Side-chain swaps in a minibinder

The target is a sulfatase-modifying factor enzyme-like domain-containing protein from Betaproteobacteria.

Target sequence: MKKQFMGGKAVLGLLTILMTGMSGAVAGEASDTRSAKKPPSAKKKEAKNYDEMVLIPAGKFIYGKPGATKEISLPAYSIDKYEVTNRQYAKFNLDHKYGRGGDNYPVTMVSLNNAIAHCEALDKRLPTEQEWEKAARGTDGRIYPWGNEFNKVLCITSETDAIAAGQPAILAPVGSCEKGQSPYGAMDMAGNVWEWTSSWDQRYSVLRGGSFFENRNYAMVYSSLLSIPDDAKDYAGLRCAKDVK

Starting binder: MKRLRFYNSDGSPLPEEEAEYYQELLEDVDEVPDEATVYVAGNLVLAVDEKGEQHRIPADRILSDD

All structures and binding outcomes here are computed predictions, not measurements.

Round 1. With the starting binder as the reference, should we expect S9A/E18R/L46I to leave binding intact or change it?

Result: A predicted change for the worse. In the reference, binder Ser9 hydrogen-bonds to target Tyr105 and the Leu171 backbone, Glu18 rests against target Arg100, and Leu46 against target Pro168 and Ile170. The variant cannot be placed reliably, so the missing hydroxyl and neighbouring positive charges are only suspects.

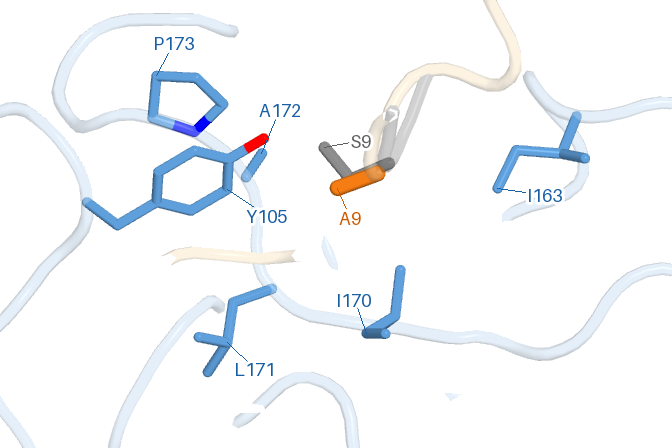
S9A laid onto the earlier pose, with the old side chain gray, the new one orange, and target residues including Tyr105 and Leu171 blue. Dashes in these pictures mark polar contacts in a single prediction; some don't hold up in repeat predictions, and the text doesn't count them.

Round 2. Is S9M/N43V harmful or helpful to the complex?

Result: Harmful, as modelled, with no trustworthy pose. Binder Asn43 normally touches target Tyr98 and hydrogen-bonds to the Gly99 backbone. Both swaps replace hydrogen-bonding side chains with hydrophobic ones, and either could be responsible.

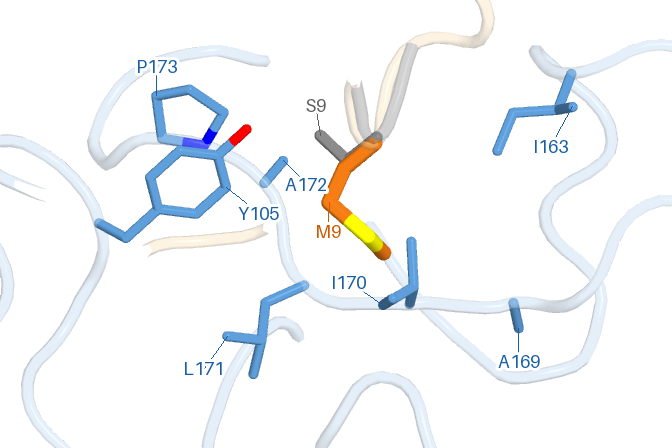
S9M laid onto the earlier pose, near target Tyr105 and Leu171.

Round 3. Imagine a binder differing from the reference only by S9E/A41D/L44N. How would its affinity compare?

Result: Lower predicted affinity, with uncertain placement. Binder Ala41 and Leu44 ordinarily sit against target Ile170 and Leu171. Polar replacements probably suit this greasy patch poorly, though Ser9 is lost too.

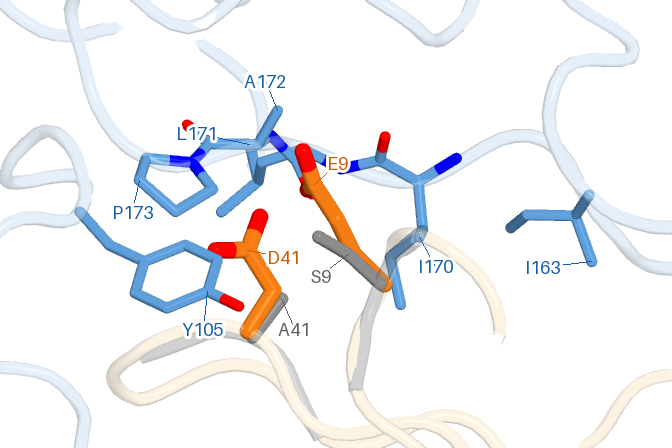
S9E/A41D laid onto the earlier pose, near target Tyr105, Ile170 and Leu171.

Round 4. Which label fits E18Y/V48F: beneficial, detrimental or neutral?

Result: Detrimental in the prediction. Binder Glu18 touches target Arg100, and binder Val48 touches target Pro168. Aromatic rings may crowd these sites, but no dependable pose confirms it.

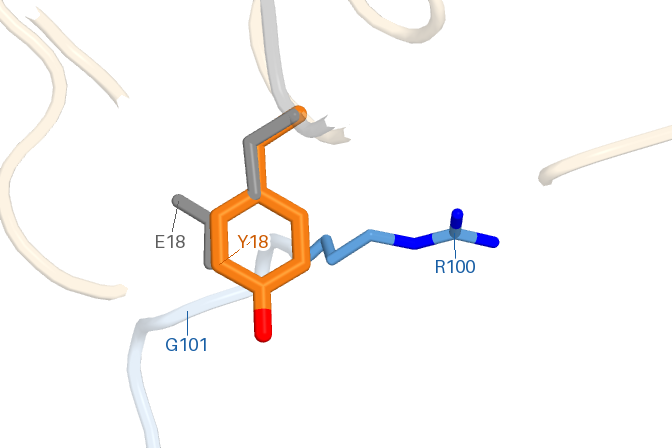
E18Y laid onto the earlier pose, near target Arg100 and Gly101.

Round 5. What is the net effect of Y21W on binding?

Result: A predicted net gain, making this the reference. In the binder's first helix, Tyr21 touches target Arg100, while Trp21 also covers Gly99, plausibly because its ring is broader. The pose shifts: binder Glu17 gains a salt bridge to Arg100, and Asn43 trades its hydrogen bond to target Gly99 for one to Thr108.

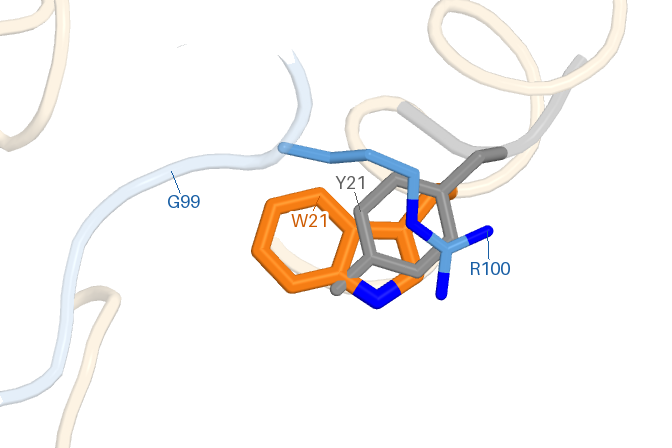
Y21W beside target Gly99 and Arg100.

Round 6. Should we expect V40A/G42D to leave binding intact or change it?

Result: A large predicted change for the worse, with no reliable pose. Binder Val40 only grazes target Tyr105, whereas Gly42 bonds backbone to backbone with target Gly99. That close approach may need glycine's small size and flexibility.

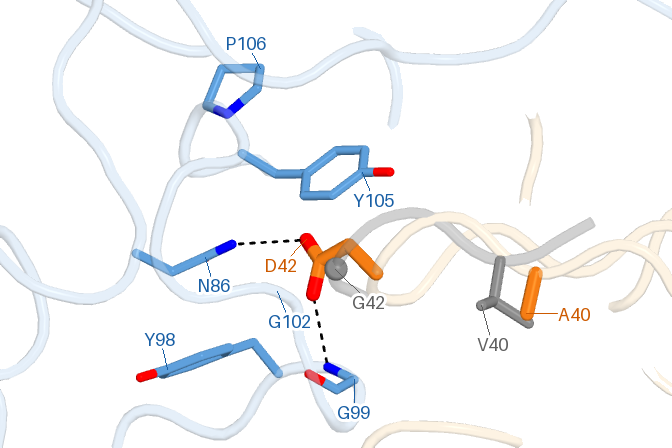
V40A/G42D near target Tyr98, Gly99 and Tyr105.

Round 7. Is K51D harmful or helpful to the complex?

Result: Neither; it is modelled as roughly neutral and is not kept. Neither side chain at this binder loop position holds a contact with the target. The Glu17 salt bridge and Asn43's bond to target Thr108 disappear, suggesting that neither is essential.

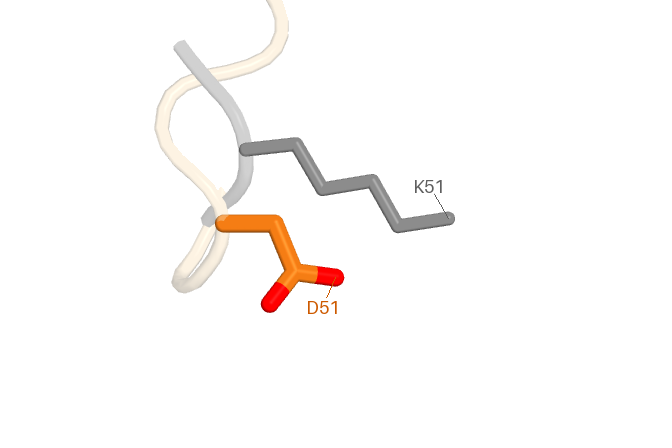
K51D, with no target residue close enough to draw.

Round 8. Suppose a binder differs from the reference only by D10Y/V40A/D66S. How would its affinity compare?

Result: Higher predicted affinity, and all three swaps carry forward. Binder Asp10 merely brushes target Ile163, while Tyr10 lies against Met22, Pro173 and Ser176, hydrogen-bonding to the last. Binder Ser9 adds a backbone bond to target Gln167. Binder position 40 still grazes Tyr105, and 66 has no lasting contact. Tyr10 is the likeliest contributor, though it is not isolated. Tolerance of V40A here points to G42D as the trouble in round 6.

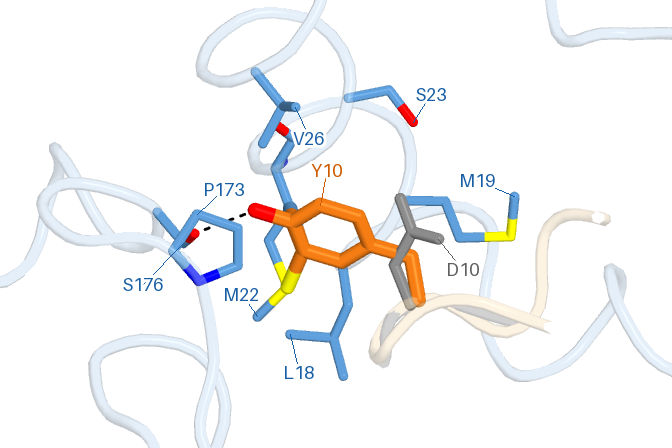
D10Y near target Met22, Pro173 and Ser176, with the old binder laid onto the new pose.

Round 9. Which label fits S9D: beneficial, detrimental or neutral?

Result: Strongly detrimental, as computed. Binder Asp9 keeps a side-chain hydrogen bond to target Tyr105, but loses the bond to the Leu171 backbone and its own backbone bonds to Tyr105 and Gln167. The pose shifts, and binder Tyr22 loses its bond to target Arg100. Serine's hydroxyl can donate a hydrogen bond and a carboxylate cannot, which may explain the loss.

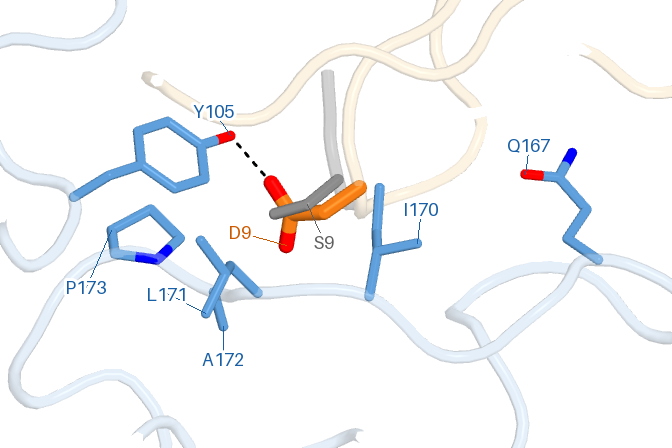
S9D near target Tyr105, Gln167 and Leu171.

Round 10. What is the net effect of S9M alone?

Result: A large net loss in predicted binding. Binder Met9 touches target Ile156, Ala169 and Ala172 but makes none of serine's hydrogen bonds. The binder shifts, again breaking Tyr22's bond. Hydrophobic contact apparently cannot replace that small polar anchor.

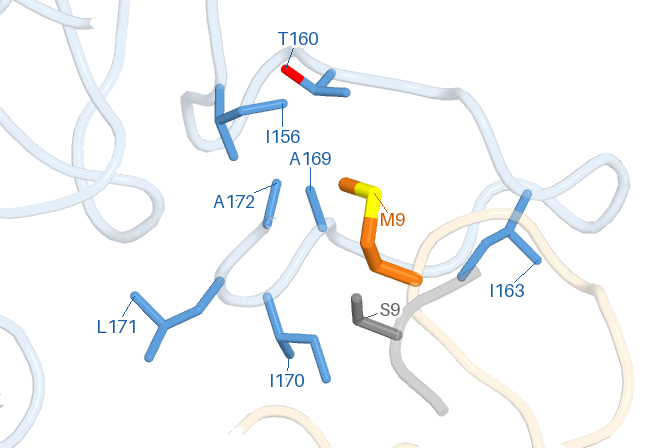
S9M near target Ile156, Ala169 and Ala172.

Round 11. Should we expect E18K to leave binding intact or change it?

Result: Predicted binding becomes far worse, with no convincing pose. Binder Glu18 lies against positively charged target Arg100, so repulsion of lysine is a reasonable inference, consistent with E18R in round 1.

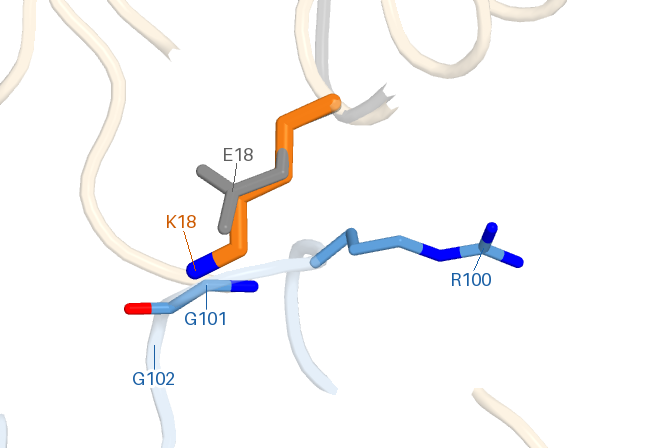
E18K laid onto the earlier pose, near target Arg100, Gly101 and Gly102.

Round 12. Is E18W/Y39E/A40M harmful or helpful to the complex?

Result: Very harmful in the model. The binder gives up its acid beside target Arg100 and the Tyr39 ring against target Gln167 and Pro168, while adding bulk near Tyr105. The pose is uncertain, and these possible causes cannot be separated.

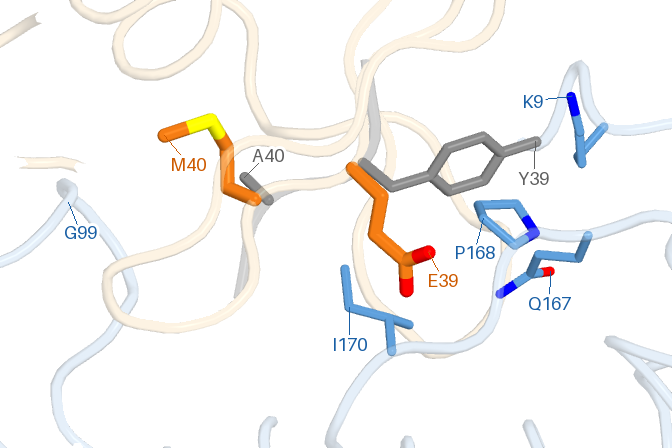
Y39E/A40M laid onto the earlier pose, near target Gly99, Gln167 and Pro168.

Round 13. Imagine the reference altered only by S9Q/Y10D/E18D. How would its affinity compare?

Result: Lower predicted affinity. Binder Gln9 keeps a backbone bond to target Tyr105 but loses serine's side-chain bonds, and Asp10 gives up tyrosine's contacts. Binder Asp18 gains a salt bridge to target Arg100, apparently too little to compensate.

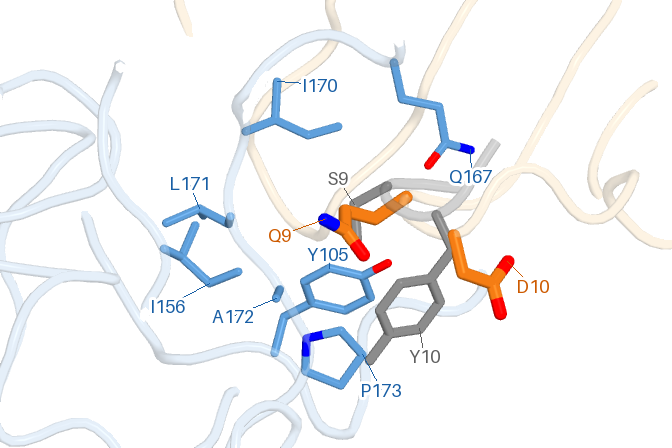
S9Q/Y10D near target Tyr105, Leu171 and Pro173.

Round 14. Which label fits Y10D/A59L: beneficial, detrimental or neutral?

Result: Beneficial in the prediction, and this becomes the reference. The swapped residues' contacts do not explain it: binder Asp10 only skims target Ile163 and Gln167, and Leu59 exchanges alanine's contact with target Met109 for a faint one with Gly99. The gain may come from a shifted pose, which brings binder Tyr22, Arg56 and Pro58 against target Arg100, Phe212 and Asp234, respectively. Neither swap can take sole credit.

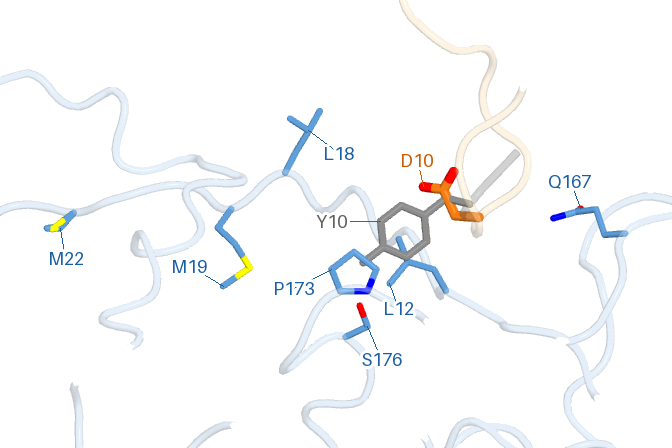
Y10D near target Met22, Gln167, Pro173 and Ser176.

Round 15. What is the net effect of A40D/V48Q/L63A?

Result: A large predicted net loss. Binder Asp40 loses alanine's backbone bond to target Tyr105, and Ala63 lacks leucine's reach to target Lys97 and Tyr98. As the pose shifts, binder Trp21 and Tyr22 leave target Arg100. New contacts, including a bond from binder Gln48 to the target's Gly166 backbone, seem unable to offset this.

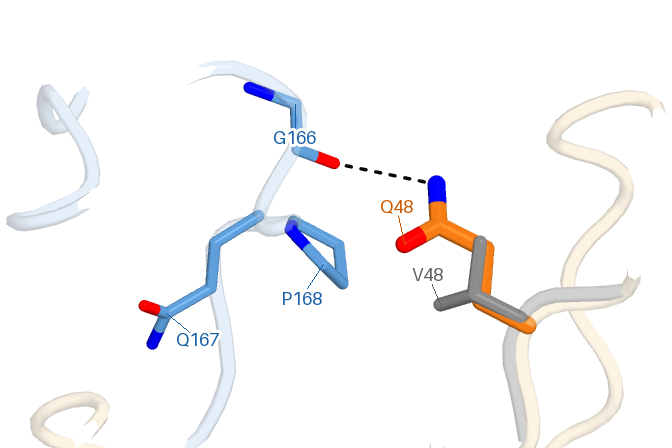
V48Q near target Gly166, Gln167 and Pro168, with the old binder laid onto the new pose.

The best design comes from round 14 and is predicted to bind far better than the start. It carries Y21W/V40A/A59L/D66S, with position 10 back to aspartate.

Final binder: MKRLRFYNSDGSPLPEEEAEWYQELLEDVDEVPDEATVYAAGNLVLAVDEKGEQHRIPLDRILSDS

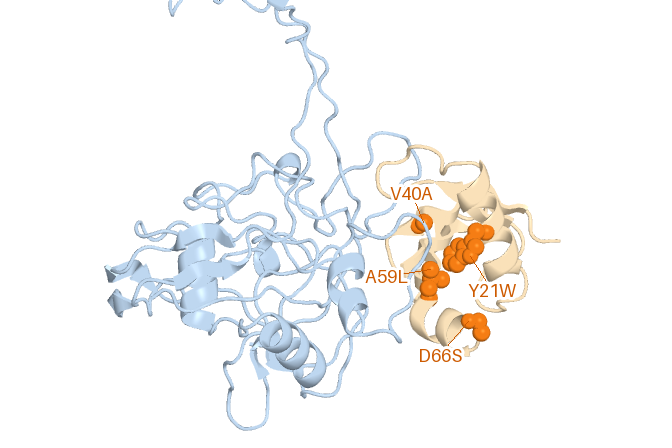
The final complex, with the target pale blue, the binder pale orange, and side chains differing from the start as orange spheres.

On this surface of target loops, the predictions favor a small hydroxyl at binder position 9, bonding to target Tyr105 and Leu171. Around target Gly99 and Arg100, they favor a binder with glutamate at 18, tryptophan at 21, tyrosine at 22 and probably glycine at 42. Single swaps support the choices at 9, 18 and 21; the rest are inferred from contacts or combined swaps.

They also favor keeping binder Tyr39, Ala41, Leu44 and Leu46 against the target's largely hydrophobic stretch from Pro168 to Leu171, polar Asn43 by target Thr108, Leu63 on target Lys97 and Tyr98, and Arg56 paired with target Asp234. They argue against bulk or charge at binder position 9 and positive charge at 18, and, less certainly, against acids at 39 to 42, a polar residue at 44 or a shorter side chain at 63.